# Fitting a minibinder to methyltransferase type 11

The target was methyltransferase type 11 from Stigmatella.

Target sequence: MLEEHALVCETNGHPVGARWGILDFSPPGSPHAFGPWVTRLYDTLLVRWHQPRLFGVSPRTLVEFHLRAMELARGGTILDVPCGSGIFSIGAAAQAGVRHYLGVDISLPMLQVARKRCTRYGLESTLARAELCALPLAAESVDVVICSLGLQFIERREAGLREMRRVLRPGGWLLGVAPALGLHPRYDQRHALRARKDFPVAPAELGAEFKLARLVLDEPLRTQGALVFWKAQAL

Starting binder sequence: DETEEFLRSFSQEELYNLLMEFAKNVEKSEYLSSFYSKKSLDRFYKALKKNKDDSDKLIKAFFDFGKSFGEKFK

The predicted pose of the binder on its target:
Amino acid sequence: MLEEHALVCETNGHPVGARWGILDFSPPGSPHAFGPWVTRLYDTLLVRWHQPRLFGVSPRTLVEFHLRAMELARGGTILDVPCGSGIFSIGAAAQAGVRHYLGVDISLPMLQVARKRCTRYGLESTLARAELCALPLAAESVDVVICSLGLQFIERREAGLREMRRVLRPGGWLLGVAPALGLHPRYDQRHALRARKDFPVAPAELGAEFKLARLVLDEPLRTQGALVFWKAQAL
Amino acid sequence: DETEEFLRSFSQEELYNLLMEFAKNVEKSEYLSSFYSKKSLDRFYKALKKNKDDSDKLIKAFFDFGKSFGEKFK
């Protein structure tokens, strides 16, 4: 399982432990947030009310986007990073017949929820706690990467893009979604009030950023509300 | 749905304790509390305490609280 899905060799990313069926590659002393039961409730708030109202996105659009990514990974391996609780992705992966689902997130409680969801759907999966900019995966080991609402947490997007490109097989697909300023007043207002913690994408620059990471946009960028959706191919 | 099914898997006492813990964590979180008015959070606490012995009403209180997202920005 680990070697087949190219999880880290023993010299470059030793898991610090494994609990609840989750491999942990996080630095020692990383904070642990809420328990999995409380986290499960936050998951609901995010999907039902926060995302639609803050970003102006429908849950249906996010469901369809995830289904599209999983269809590209049918019979193959998908990396979902950050996977969170897998609320949009895990059911879609099972439905599409993904051979192996790799879920990576820094939040252990989210991964605990994702583990239970994988079990519920009978989805063949590996879950790991790790940083997006330091994926515990060998180069060219996955067919598809989905990065849903994760790039805005990385100040230096180029590092995250390079890591996701590194793990993709040539001709593999990177799909993702992230917020941008100037598209949706509610998101703009909220972002201005906080003044920290996320780094919206700049749609006009994304194509060039992808090209520098050896990724090529396969289609024009799409938007709904504040969210920008992309599909790129590994060179 | 998965959330309602999850909440119904608890006894009344467990559900009350979970929802009270959840409300306290929202209140403590600078990020989450910024989306809810003090009035919305107070309503949630009041509904939980009033309906401690009624799982259906406890679940309703959770969803009513979720619906109050952004109320203070209207």
């Amino acid at each position: 399982m680990l070697e087949e899905h190219a999880l880290v060799c023993e010299t470059n990313g030793h898991p610090v432990g494994a609990r609840w069926g989750i491999l942990d590659f996080s630095p020692p002393g990383s904070p642990h947030a809420f328990g999995p039961w409380v986290t499960r409730l936050y998951d609901t708030l995010l999907v039902r009310w926060h995302q639609p109202r803050l970003f102006g996105v429908s849950p249906r659009t996010l469901v369809e986007f995830h289904l599209r990514a999983m269809e590209l990974a049918r019979g193959g391996t998908i990396l979902d990073v950050p996977c969170g609780s897998g609320i949009f992705s895990i059911g879609a992966a099972a439905q599409a017949g993904v051979r192996h689902y790799l879920g990576v997130d820094i939040s252990l409680p989210m991964l605990q929820v994702a583990r239970k969801r994988c079990t519920r759907y009978g989805l063949e999966s590996t879950l790991a706690r790790a940083e997006l900019c330091a994926l515990p995966l060998a180069a060219e080991s996955v067919d598809v990467v989905i990065c849903s609402l994760g790039l805005q947490f990385i100040e230096r997007r180029e590092a995250g893009l390079r890591e996701m490109r590194r793990v993709l097989r040539p001709g593999g697909w990177l799909l993702g979604v992230a917020p941008a300023l100037g598209l949706h007043p509610r998101y703009d207002q909220r972002h201005a009030l906080r003044a920290r913690k996320d780094f919206p994408v700049a749609p006009a620059e994304l194509g060039a950023e992808f090209k520098l990471a050896r990724l090529v946009l396969d289609e024009p960028l799409r938007t709904q509300g504040a969210l920008v959706f992309w599909k790129a191919q590994a060179l | 749905d998965e959330t309602e099914e999850f909440l119904r898997s608890f006894s009344q006492e467990e559900l009350y304790n979970l929802l009270m813990e959840f409300a306290k964590n929202v209140e403590k979180s600078e990020y989450l509390s910024s989306f809810y008015s003090k009035k919305s959070l107070d309503r949630f606490y009041k509904a939980l305490k009033k309906n401690k012995d009624d799982s259906d009403k406890l679940i309703k209180a959770f969803f009513d609280f979720g619906k109050s997202f952004g109320e203070k920005f209207k």

All structures and outcomes here are computed predictions, and none comes from an assay.

## The two ends of the binder and its second helix

Trial 1 made the replacements T3D and F69Y: a better predicted binder. In binder helix 1, T3 had hydrogen-bonded to target T44. D3 kept that bond and added salt bridges to target R40 and R48, a plausible benefit of placing an acid between arginines. In the binder's C-terminal loop, Y69 still lay against target W49, H50 and R53, but lost the backbone hydrogen bond to R53. Both replacements were carried forward, with their separate effects unknown.

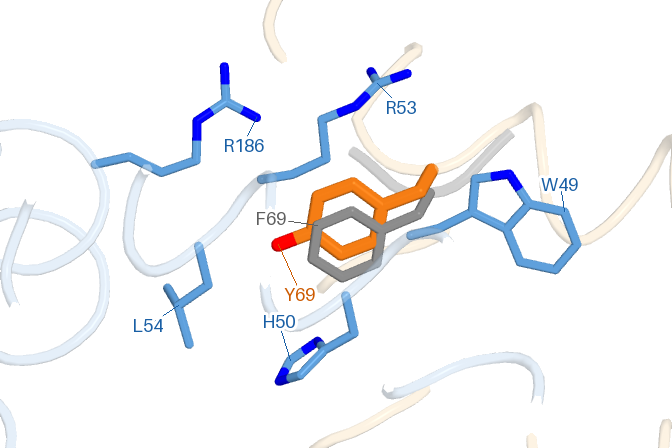
F69Y beside target W49, H50, R53, L54 and R186, with the old side chain gray, the new one orange and target residues blue. Throughout, dashed lines are the polar contacts of just the one model drawn; the text goes by what most predictions agree on, which may be fewer bonds.

The E5Y, F22N, L32Q variant of trial 2 was predicted to bind far worse than the best design so far and was dropped. It could not be placed reliably on the target. Binder E5 had paired with target R120, F22 had covered target L41, Y42 and L45, and L32 had touched target Y42. Small polar amides were probably poor partners for that greasy surface.

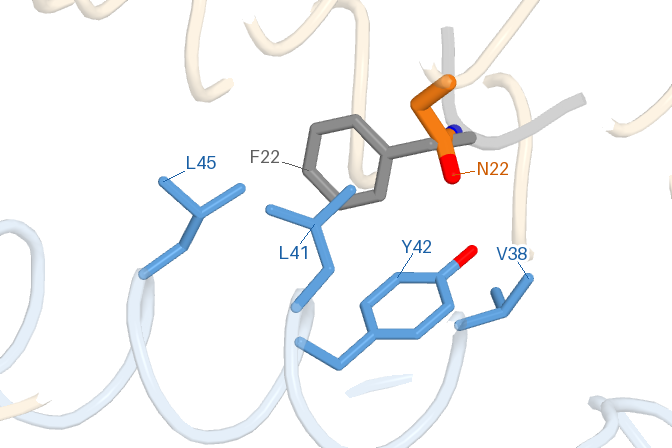
F22N with target V38, L41, Y42 and L45.

Trial 3 tried D3R and N25F, and predicted binding was far worse. Binder R3 gave up the aspartate's salt bridges and brought a positive charge close to target R48, which was likely repulsive. In helix 2, binder F25 extended the asparagine's contact with target F34 to V38 and Y42, but the extra coverage did not rescue the variant.

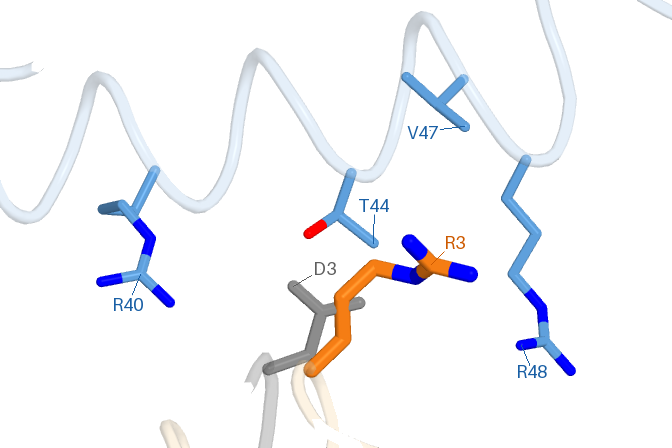
D3R with target R40, T44, V47 and R48.

## The surface around target L41

Trial 4 combined L32E and F62E: a far worse predicted binder, with no dependable placement on the target. Binder L32, in helix 3, had rested on target Y42, and F62, in helix 5, on target L41 and T44. Burying a carboxylate without a compensating partner is costly, so these sites probably lacked what had suited an acid at binder position 3.

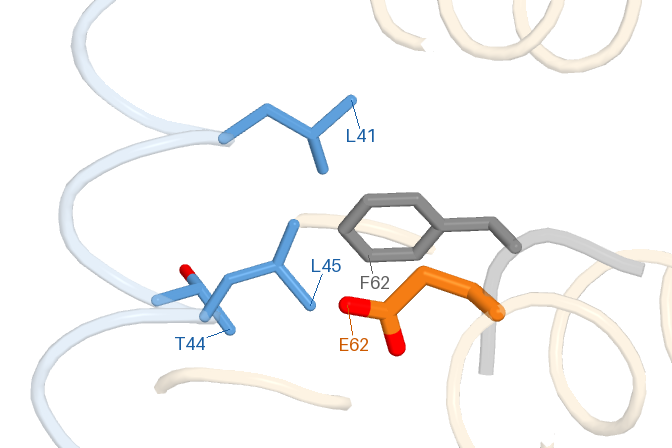
F62E with target L41, T44 and L45.

The D1F, L18Q, F35L variant of trial 5 was also dropped, with far worse predicted binding. Binder F1 traded the salt bridge to target R48 for a hydrophobic patch including target V47, I87 and F88. Meanwhile, binder Q18 kept target W37 but lost V38 and L41, and binder L35 only grazed target H50 and R190, which the phenylalanine had covered. The new patch apparently could not offset these losses.

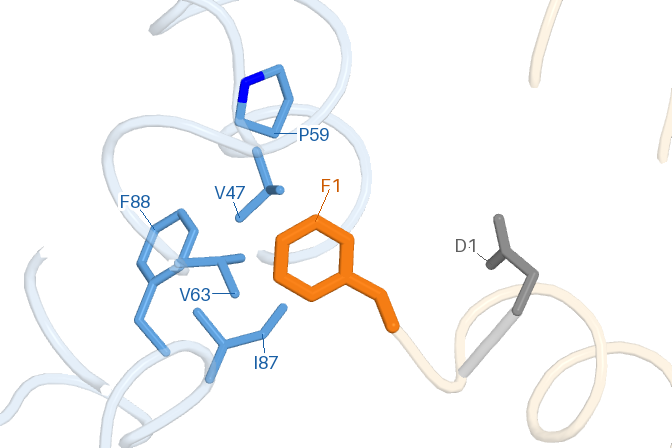
D1F with target V47, P59, V63, I87 and F88, the old binder laid onto the new pose.

With F22I and F62Y, trial 6 was predicted to bind far worse. Binder I22 touched target V38 and L41 but left Y42 and L45, suggesting that a short, branched chain could not span the same surface as a ring. Binder Y62 kept its neighbours, reached target L45 and hydrogen-bonded to the backbone of target L41. Those gains made position 22 the likelier source of trouble.

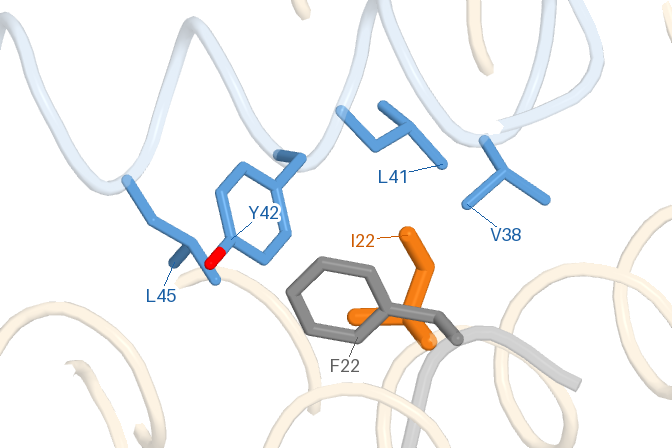
F22I with target V38, L41, Y42 and L45.

## Helix 3 and the neighbours of target Y42

Trial 7 introduced N25G, L32F and Y36M: a better predicted binder. Where binder L32 had reached only target Y42, F32 spread across Y42, L45 and L46. Binder G25 merely brushed target F34 and Y42, and M36 lost the tyrosine's contact with target L45. Binder F22 gained a backbone hydrogen bond to target Y42. A broader ring, perhaps helped by the room glycine left, may have improved the fit. All three replacements entered the best design so far.

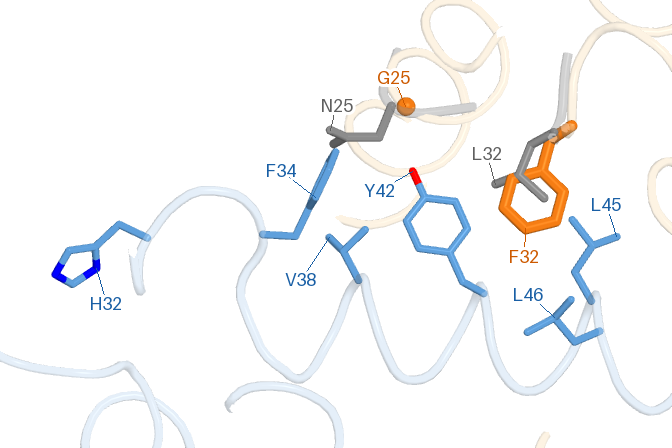
L32F and N25G with target H32, F34, V38, Y42, L45 and L46.

The D1E, F22L variant of trial 8 was dropped, being predicted to bind far worse. Binder E1 hardly reached target R48, losing the salt bridge. Binder L22 still touched target L41, Y42 and L45 and added V38, but lost the backbone hydrogen bond to Y42. Binder S34 also lost its hydrogen bond to target R190. Touching the same residues may not have equalled the fit of a flat ring.

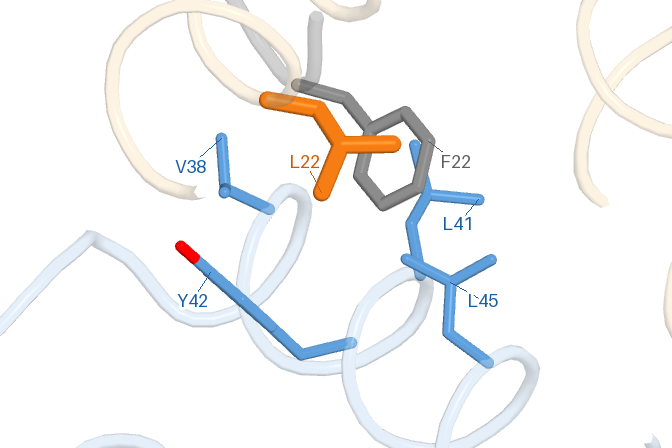
F22L with target V38, L41, Y42 and L45.

Trial 9 tried Y31F, M36Y and F62Y, and predicted binding improved. Binder F31 gave up the tyrosine's hydrogen bond to target H50 and its contact with R194, settling against H50 and the nonpolar L46. Binder Y36 restored contact with target L45. Binder Y62 left target W49 but again reached L45 and bonded to the L41 backbone. All three replacements were kept. Tyrosine 62 could thus belong to an improved design, strengthening the suspicion against F22I in trial 6.

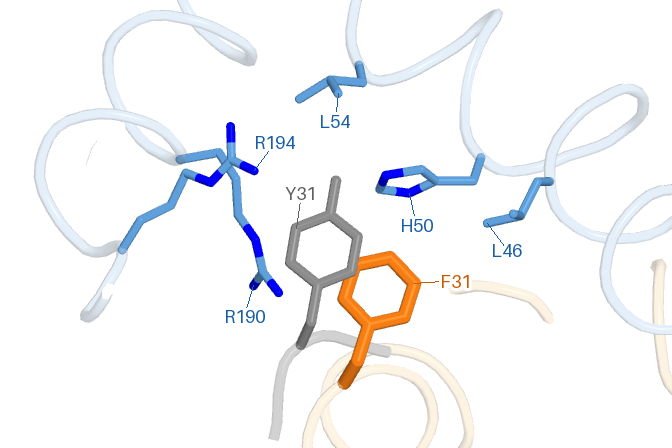
Y31F with target L46, H50, L54, R190 and R194.

## Aromatic side chains across the interface

Trial 10 made E5Y, F6N and K67F: a far worse predicted binder, in a shifted pose. Binder F6 had lain across target W37, R40 and L41, whereas N6 kept only W37. Binder Y5 lost the salt bridge to target R120, and F67 exchanged contact with target W49 for a backbone hydrogen bond to R53. The salt bridges from binder E2 to target R117 and binder D3 to target R48 also vanished, suggesting that helix 1 had loosened.

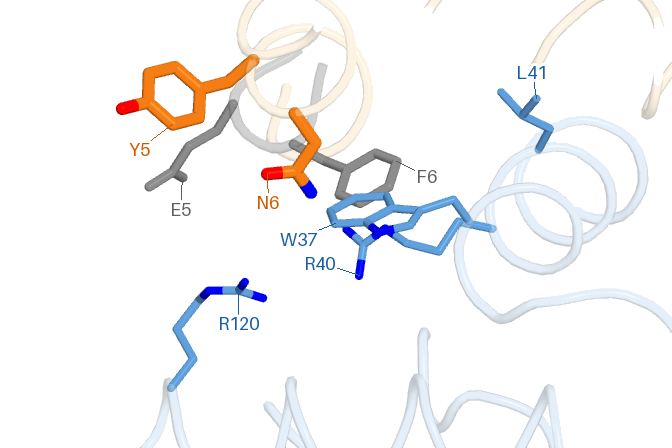
F6N and E5Y with target W37, R40, L41 and R120.

The F32A, F35V variant of trial 11 was set aside, with far worse predicted binding. Binder A32 lost target L45 and L46 and scarcely met Y42, while binder V35 fell almost out of reach of target H50 and R190. Both replacements were still hydrophobic, so the likely problem was the loss of size and ring surface in helix 3.

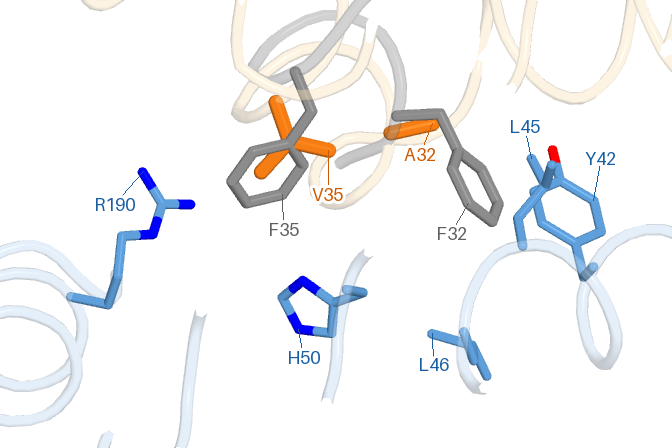
F32A and F35V with target Y42, L45, L46, H50 and R190.

With L19V, G25P and Y62D, trial 12 was predicted to bind far worse and gave no trustworthy complex. Binder L19 and G25 had made only glancing target contacts, but proline could have distorted helix 2. Binder D62 replaced the ring that had covered target L41, T44 and L45 with a charge, echoing trial 4. Either disruption could have been responsible.

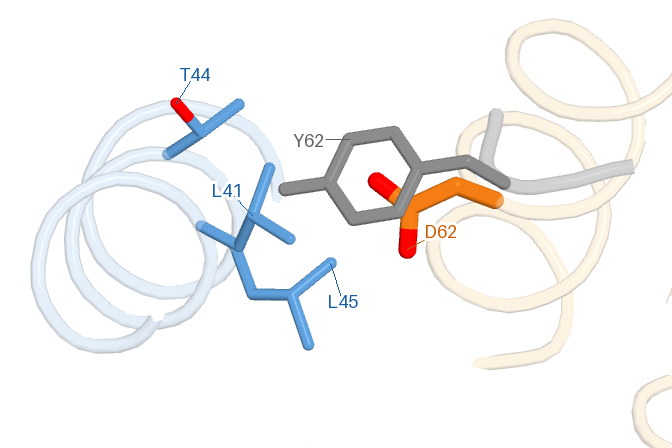
Y62D with target L41, T44 and L45, the variant laid onto the earlier design's pose.

Trial 13 paired D1E with F22W: a far worse predicted binder. This time binder E1 kept the salt bridge to target R48, and W22 kept all of the phenylalanine's contacts, so neither site directly explained the result. However, binder Y36 and Y62 both lost target L45, and Y62 lost its bond to the L41 backbone. The larger ring may have displaced its neighbours.

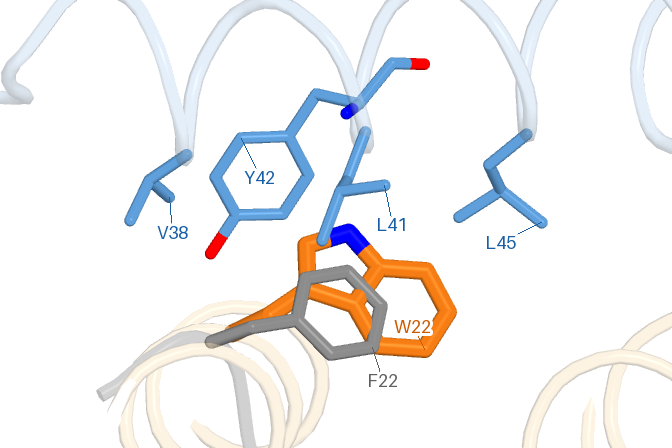
F22W with target V38, L41, Y42 and L45.

The L18F, F31L, Y69L variant of trial 14 was dropped, with far worse predicted binding and no reliable pose. Binder L18 had fitted against target W37, V38 and L41, where a ring might have been crowded. Binder F31 and Y69 had both touched target H50, with Y69 also hydrogen-bonding to it. Leucines could supply neither flat faces nor that bond.

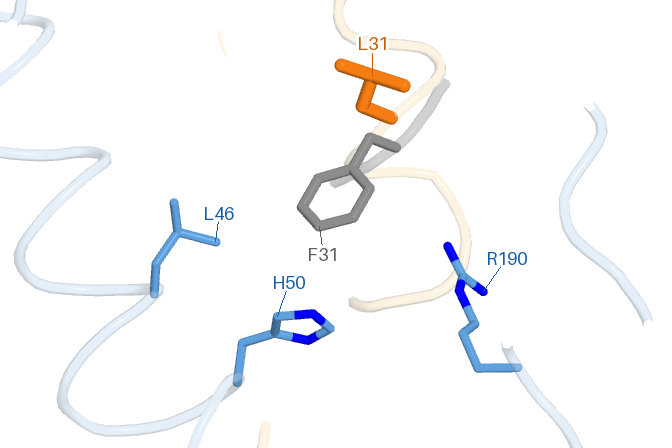
F31L with target L46, H50 and R190, the variant laid onto the earlier design's pose.

## The charged edge and the nonpolar core

Trial 15 tried D3T, F10L and S34E, and predicted binding was worse. Binder T3 kept the hydrogen bond to target T44 but lost the salt bridges to R40 and R48. Binder L10 still touched target W37, and E34 replaced serine's hydrogen bond to target R190 with salt bridges to R190 and R194. Read alongside trials 1 and 3, this suggested that charge pairing at position 3 mattered and was not easily replaced elsewhere.

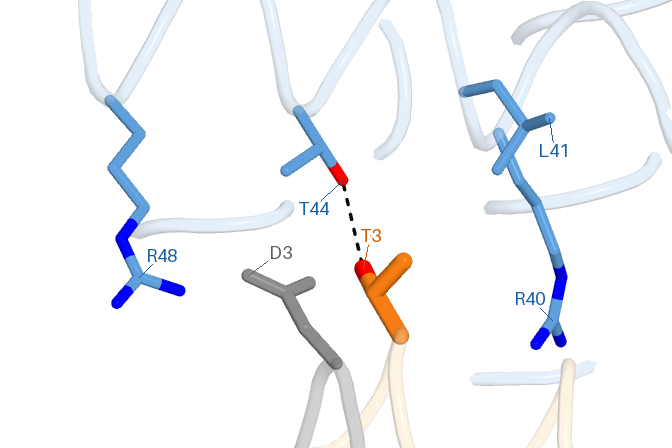
D3T with target R40, L41, T44 and R48.

Trial 16 made D1N and L7A: a worse predicted binder. Neutral N1 on the binder lost the salt bridge to target R48, and the short A7 no longer reached target L41. Binder D3 also lost its close packing against target T44. Each replacement removed a contact without offering another, so either could have contributed.

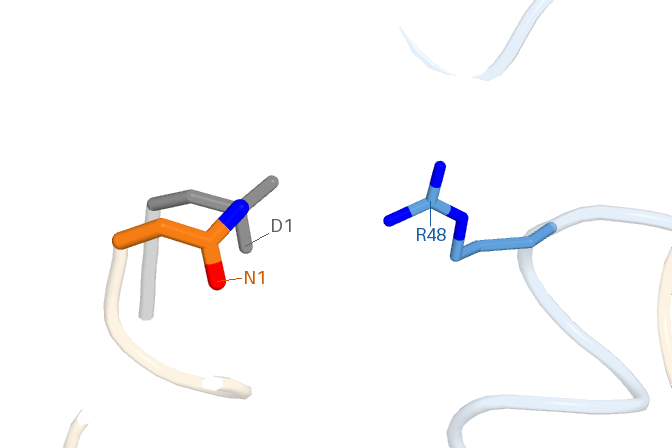
D1N with target R48.

The D3Y, G25L, Y69L variant of trial 17 was discarded, with far worse predicted binding and an uncertain placement. It removed the binder acid that had paired with target R40 and R48, and the binder ring that had met target W49, H50 and R53. Leucine 25 also added bulk near target Y42, possibly crowding the fit.

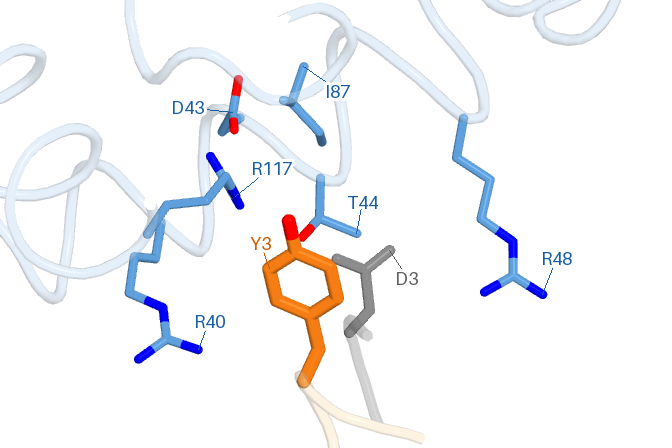
D3Y with target R40, D43, T44, R48, I87 and R117.

With F10Y, F22Y and F65M, trial 18 was predicted to bind far worse and yielded no credible pose. Binder F10 had touched target W37, and F65 had only skimmed target L45. A hydroxyl at binder position 22 might have fitted poorly among target L41, Y42 and L45, but the old contacts alone did not explain so large a fall.

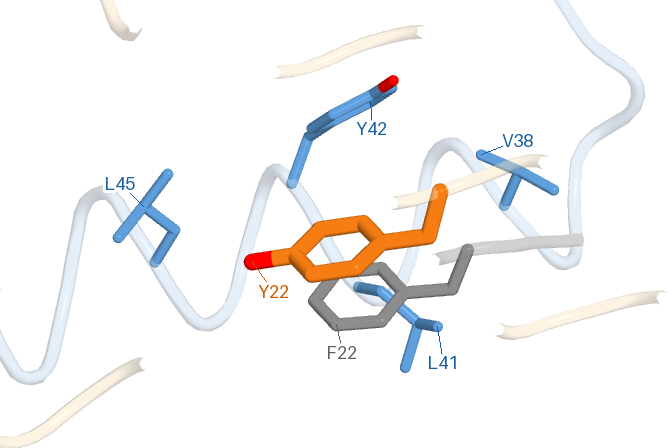
F22Y with target V38, L41, Y42 and L45.

## The resulting interface

The best design overall came from trial 9 and carried T3D, N25G, Y31F, L32F, F62Y and F69Y. It was predicted to bind far better than the starting design, with a confidently modelled interface.

Final binder sequence: DEDEEFLRSFSQEELYNLLMEFAKGVEKSEFFSSFYSKKSLDRFYKALKKNKDDSDKLIKAYFDFGKSYGEKFK

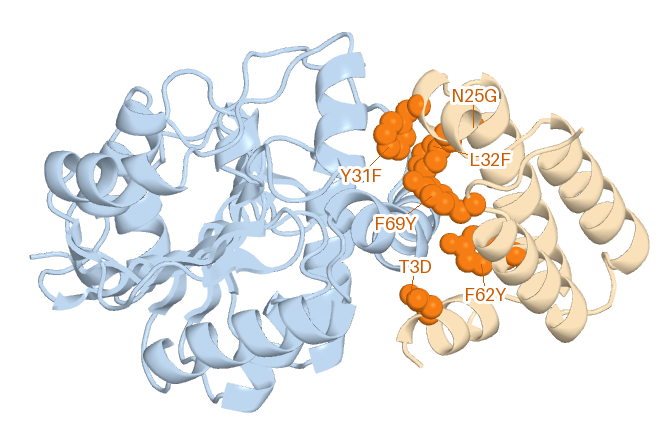
The whole final complex, with the target pale blue, the binder pale orange and side chains that differ from the start as orange spheres.

## What this target wants from a binder

Every trial combined replacements, so preferences at single positions remain inferences. The predictions favored an acidic start to the binder: D1 and D3 facing target R48, D3 and E2 facing R40, and E2 and E5 reaching R117 and R120, respectively.

They also favored close nonpolar coverage of target W37, V38, L41, Y42, L45 and L46, supplied by binder F6, L7, L18, F22, F31, F32 and Y36. Phenylalanine 22 looked especially hard to replace, since every variant with a smaller, larger or more polar residue there fared far worse. Binder Y62 combined a ring with a hydrogen bond to the target's backbone, while binder F31, F35 and Y69 set aromatic faces around target H50.

The predictions argued against losing the negative charge at binder position 3, putting acids at 32 or 62, shrinking the rings at 6, 32 or 35, and placing bulk or proline at 25. They favored a snug, largely aromatic core, with acids placed where target arginines could meet them.